Substitutions in a minibinder against a DUF465 domain-containing protein

Target sequence: MRKHNKNLKADFNTSRSDLLRDKLLREISDYERQLAELKLNGNQVNFTMIQTYKELINARQAMLRRLPVHY

Starting binder sequence: PLTEEEKRRIARESLEAIAEIEADLARITGPIYRRIKRYIRRLLAEGKRRIAAGEALSRAPLSSIKSLARFVRQIREENRDDNRDRRIVMRMAA

The target was a DUF465 domain-containing protein from Gammaproteobacteria, possibly one domain of it. The 94-residue binder lay across a largely helical site. Its second helix ran along target Thr48, Thr52, Glu55 and Ala59, while its third reached from target Met49 and Tyr53, past the charged Lys23, Glu27 and Arg60, to Leu20, Met63 and Arg66. All structures and binding changes here are computational predictions, not measurements.

Round 1 tried M92A, and computed binding stayed about level. Binder Met92 had rested against target Arg16, Ser17 and Pro68, whereas alanine reached only Pro68. The lost contacts apparently contributed little, and the starting design remained the running best.

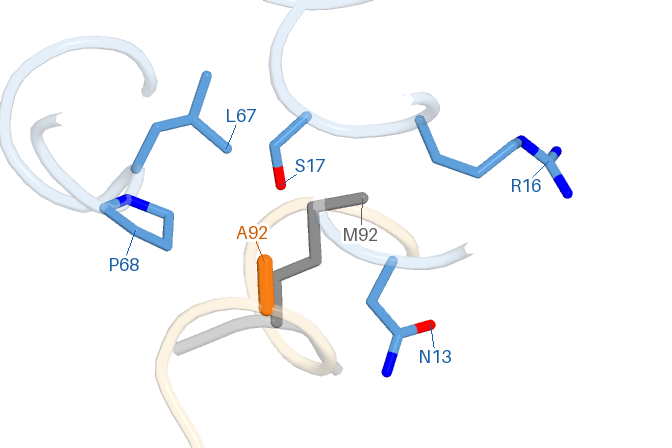
M92A is shown with the old side chain in gray, the new one in orange, and target residues including Arg16, Ser17 and Pro68 in blue. Throughout, dashed lines are the polar contacts of just the one model drawn; the text counts only contacts that most of the models share.

In round 2, I32M left computed binding much the same. Either side chain lay against target Ala59, and a new contact between binder Leu68 and target Met49 brought no evident benefit. Ile32 stayed.

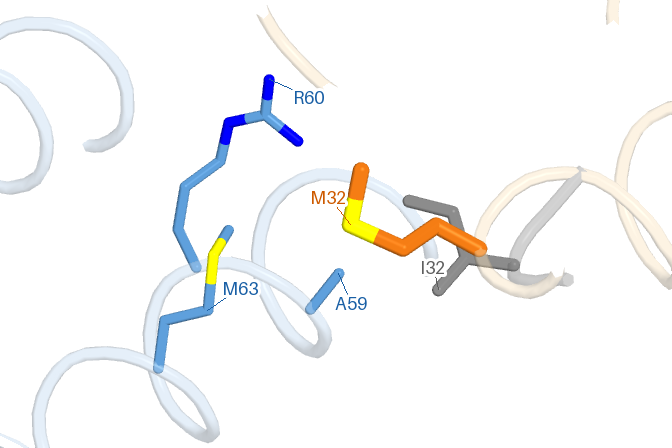
I32M is shown with target Ala59, Arg60 and Met63.

With I40A in round 3, computed binding went down. Binder Ile40 had only grazed target Thr48, and alanine made no stable contact. Although binder Tyr39 settled against Thr48, binder Ile32 and Ile36 lost touch with target Ala59 and Glu55, respectively. Ile40 was retained, and its bulk may help position the helix.

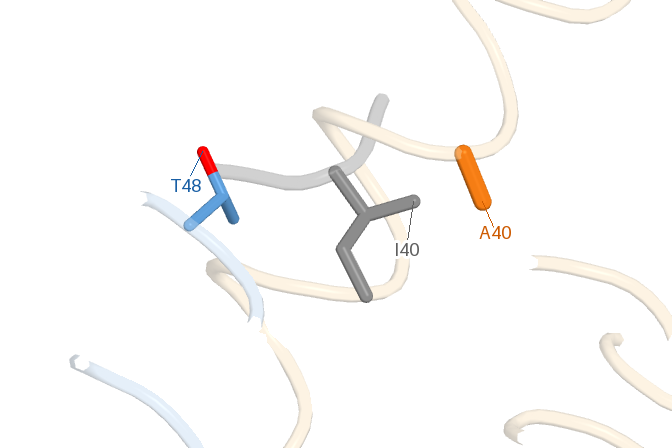
I40A is shown with target Thr48.

Round 4 tested A93E, and computed binding fell, so alanine stayed. Binder Ala93 had sat against target Arg66. A glutamate might be expected to pair with that arginine, but it could not be placed reliably, leaving the cause unclear.

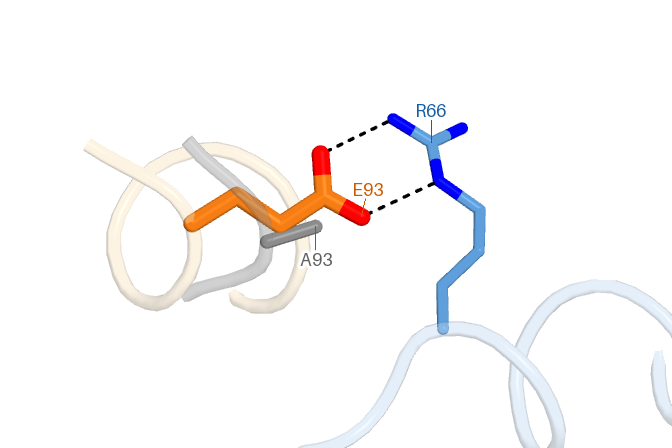
A93E is shown with target Arg66.

E78F, in round 5, sent computed binding down and was dropped. Binder Glu78 had hydrogen-bonded to target Tyr31. An aromatic ring may suit these charged surroundings poorly, though the modelled geometry was too uncertain to tell.

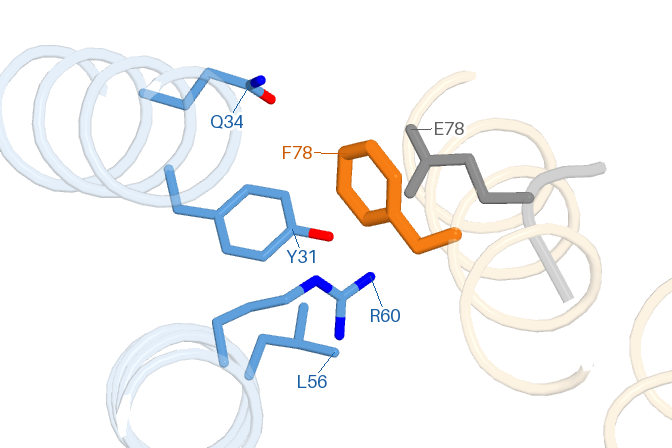
E78F is shown with target Tyr31, Gln34, Leu56 and Arg60.

Round 6 made E55S, with no appreciable change in computed binding. The binder's own Glu55 sat in a loop, where neither it nor serine held on to the target. The substitution was not kept.

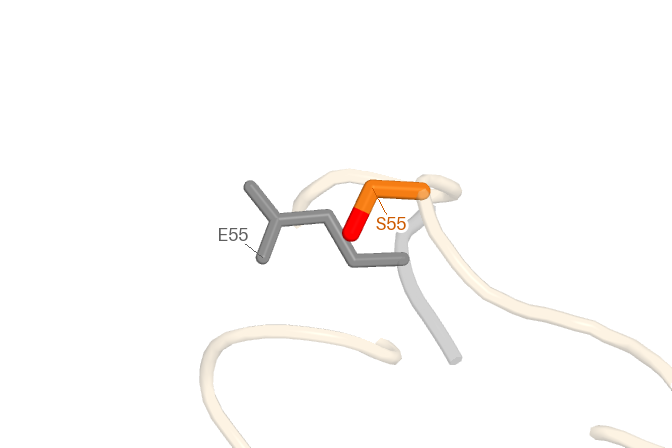
E55S is shown with no target residue near enough to draw.

In round 7, E78K raised computed binding and became the running best. Lysine gave up the hydrogen bond to target Tyr31 but lay against target Glu27 and formed a salt bridge with it. Binder Leu68 also gained contact with target Met49, and binder Phe71 with target Leu56. Pairing with Glu27, which already had binder Asp85 nearby, plausibly outweighed the lysine's closeness to the positive target residues Lys23 and Arg60.

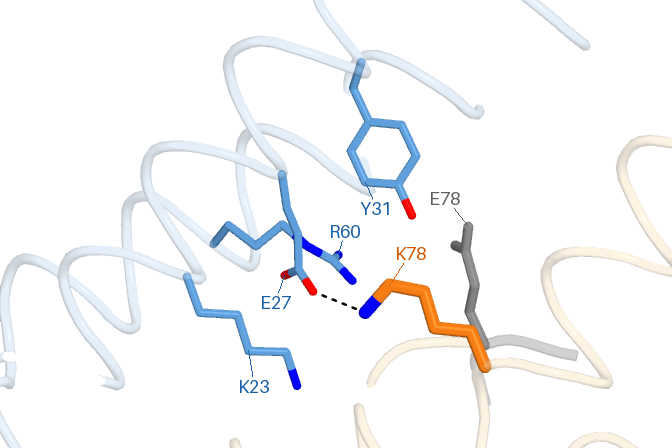
E78K is shown with target Lys23, Glu27, Tyr31 and Arg60.

Round 8 added D85L, and computed binding went down. Binder Asp85 had touched target Leu20 and formed a salt bridge with Lys23, despite the neighboring Glu27. Leucine nestled among target Leu20, Lys23, Leu24 and Met63, but the salt bridge was gone, as was the packing of binder Phe71 on target Leu56. The charge pair seems to have been worth more than broader hydrophobic contact, and Asp85 stayed.

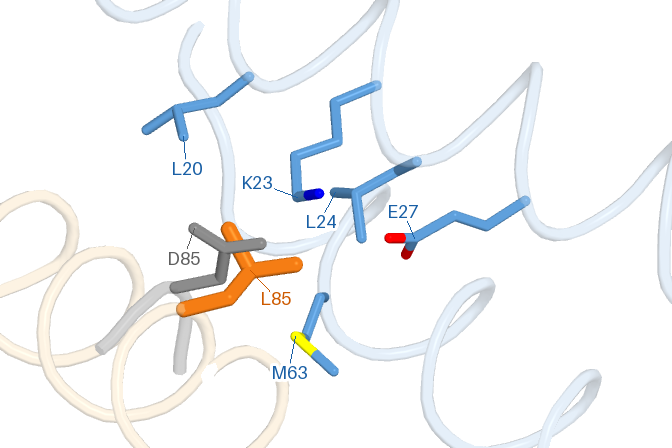
D85L is shown with target Leu20, Lys23, Leu24, Glu27 and Met63.

With Y39R in round 9, computed binding went up sharply, and the substitution was carried forward. Binder Tyr39 had only brushed target Thr48 and Glu55. Arginine lay along target Thr48 and Gln51 and made a salt bridge with Glu55. Binder Leu43 also reached target Gln44 and Val45, and binder Ile75 met target Leu56, although binder Lys78 packed less closely on target Glu27. Arginine probably suited this spot because its long stem could cover the helix surface while its tip met an opposite charge.

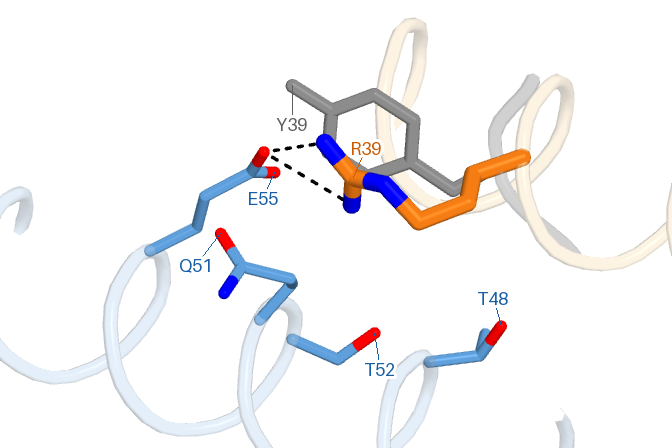
Y39R is shown with target Thr48, Gln51, Thr52 and Glu55.

Round 10 introduced G47L, which lifted computed binding and joined the running best. Glycine had made no lasting contact, and leucine only skimmed target Gln44. That glutamine, however, gained a hydrogen bond from binder Arg50 and a backbone-to-backbone one with binder Arg59. The benefit may have been indirect, since leucine favors a helix more than glycine does and could have steadied this region.

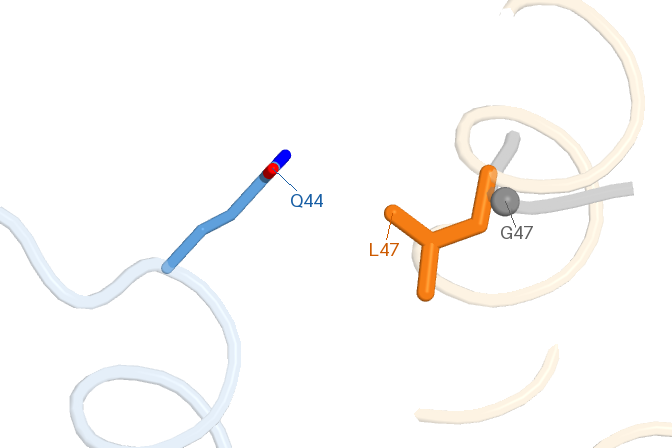
G47L is shown with target Gln44.

R86Y, in round 11, made little difference to computed binding and was set aside. Tyrosine leaned on target Met63 just as arginine had, suggesting that this contact did not depend on charge.

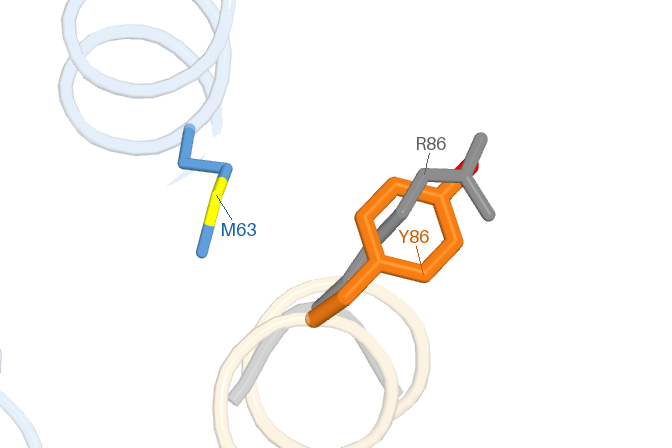
R86Y is shown with target Met63.

In round 12, P61E left computed binding about where it was. Glutamate in this binder loop made fuller contact with target Asn43 than proline had. Other binder residues gained contacts with target Val45 and Asn46, but the backbone bond to Gln44 and the packing on Ala59 were lost. These shifts may have cancelled out, and Pro61 stayed.

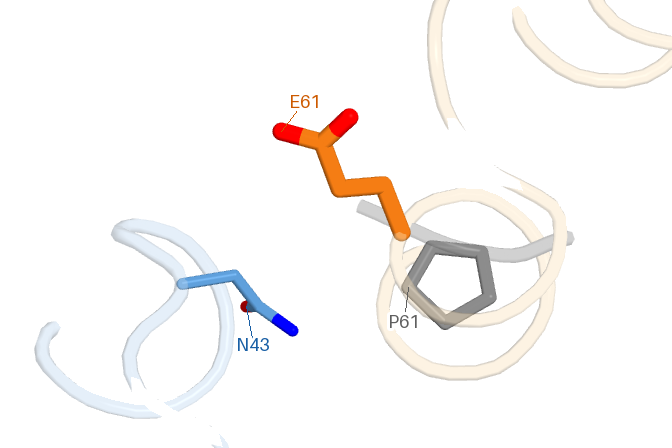
P61E is shown with target Asn43.

Round 13 tried I75M, and computed binding held steady. Methionine kept isoleucine's contact with target Leu56 and extended to Thr52, while binder Tyr33 and Arg59 picked up contacts with target Leu56 and Gly42, respectively. Isoleucine apparently filled the space well enough and was retained.

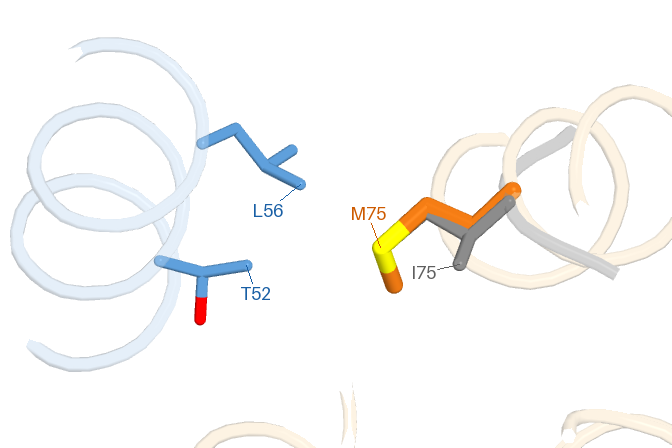
I75M is shown with target Thr52 and Leu56.

After D82N in round 14, computed binding was essentially unchanged. Binder Asp82 had formed a salt bridge with target Arg60 while lying near the like-charged Glu27. Asparagine removed that repulsion and hydrogen-bonded to Arg60, but binder Lys78 lost its salt bridge to Glu27. The trade appeared even, and Asp82 stayed.

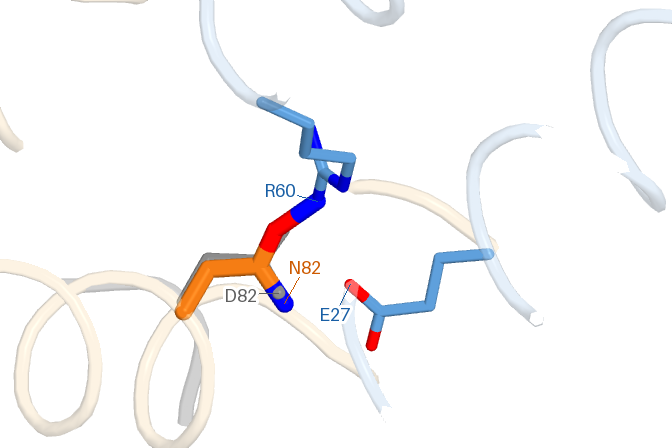
D82N is shown with target Glu27 and Arg60.

Round 15 tested I65M, which hardly moved computed binding. Methionine rested on target Val45, which isoleucine had scarcely reached, but the closer fit gave no clear advantage and was not adopted.

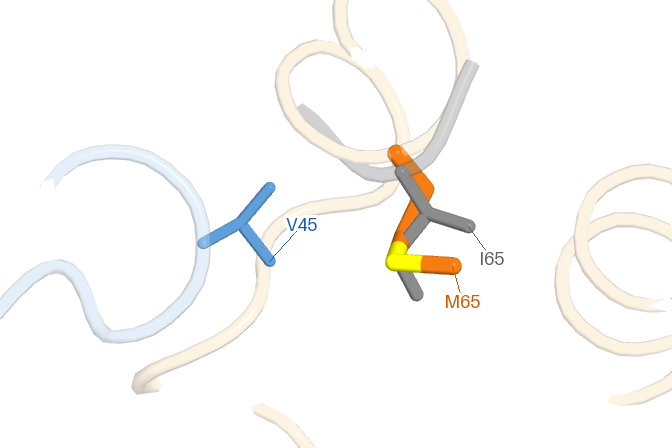
I65M is shown with target Val45.

In round 16, R59E kept computed binding level. The hydrogen bond to target Gln44 ran between backbones and survived, which probably explains why reversing the side chain's charge mattered so little. Binder Arg59 stayed.

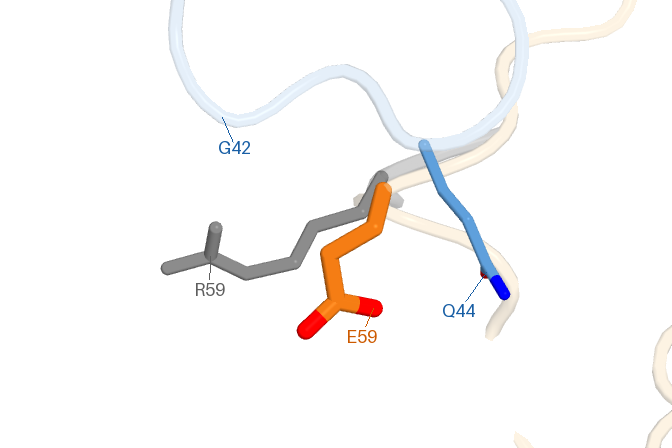
R59E is shown with target Gly42 and Gln44.

R86E, in round 17, had no notable effect on computed binding and was not kept. Glutamate lay against target Met63, as arginine and tyrosine had. The carbon atoms near the backbone may have supplied that contact in each case.

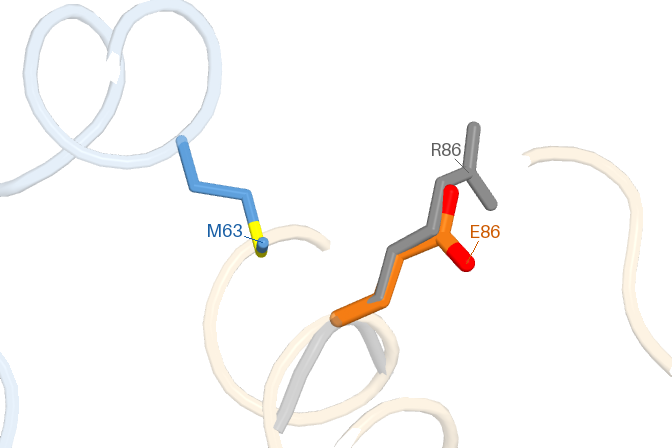
R86E is shown with target Met63.

Round 18 made I40T, and computed binding stayed about the same, so Ile40 remained. Isoleucine had lightly touched target Thr48 and Thr52, and threonine still grazed Thr48. Its branched side chain may preserve support that alanine could not, although alanine was tested in an earlier design.

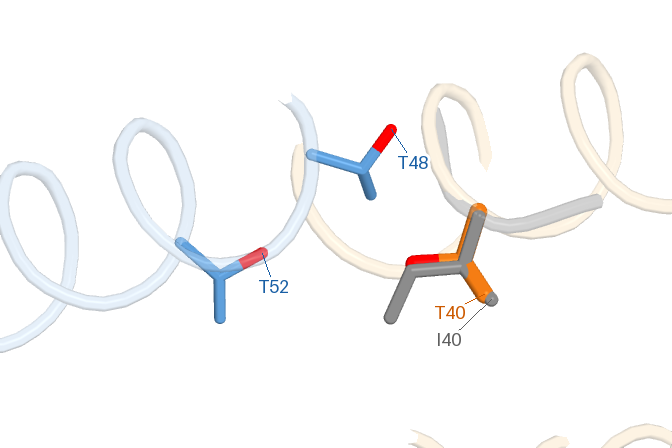
I40T is shown with target Thr48 and Thr52.

The best design overall was Y39R/G47L/E78K, with computed binding far above that of the start.

Its sequence: PLTEEEKRRIARESLEAIAEIEADLARITGPIYRRIKRRIRRLLAELKRRIAAGEALSRAPLSSIKSLARFVRQIREKNRDDNRDRRIVMRMAA

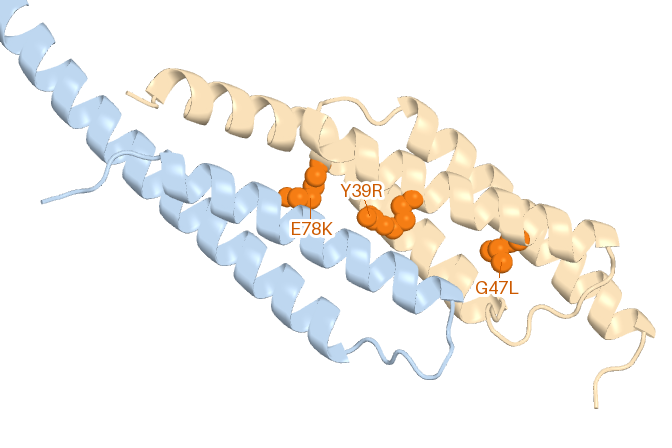
The whole final complex is shown with the target in pale blue, the binder in pale orange, and the side chains of Y39R/G47L/E78K as orange spheres.

The predictions favor a binder with a hydrophobic center flanked by matched charges. In the confidently modelled final interface, binder Ile36, Leu43, Leu68, Phe71 and Ile75 covered the target face from Val45 to Leu56, while binder Ile88, Val89 and Met90 covered target Leu20, Met63 and Arg66. Most of these positions were never varied, so their importance is inferred from the structure. The largest gain came from arginine at binder position 39, facing target Glu55. The predictions also favor lysine at 78 facing target Glu27, aspartate at 85 facing target Lys23, and a helix-forming leucine at 47 near target Gln44. Binder position 82 accepted aspartate or asparagine as a partner for target Arg60, and positions 59, 86 and 92 tolerated quite different side chains.

The predictions argue against shrinking binder position 40 to alanine, placing phenylalanine at 78 or leucine at 85 in the charged patch, and putting glutamate at 93. Extra contact alone, as with methionine at 65 or 75, was not enough to raise computed binding.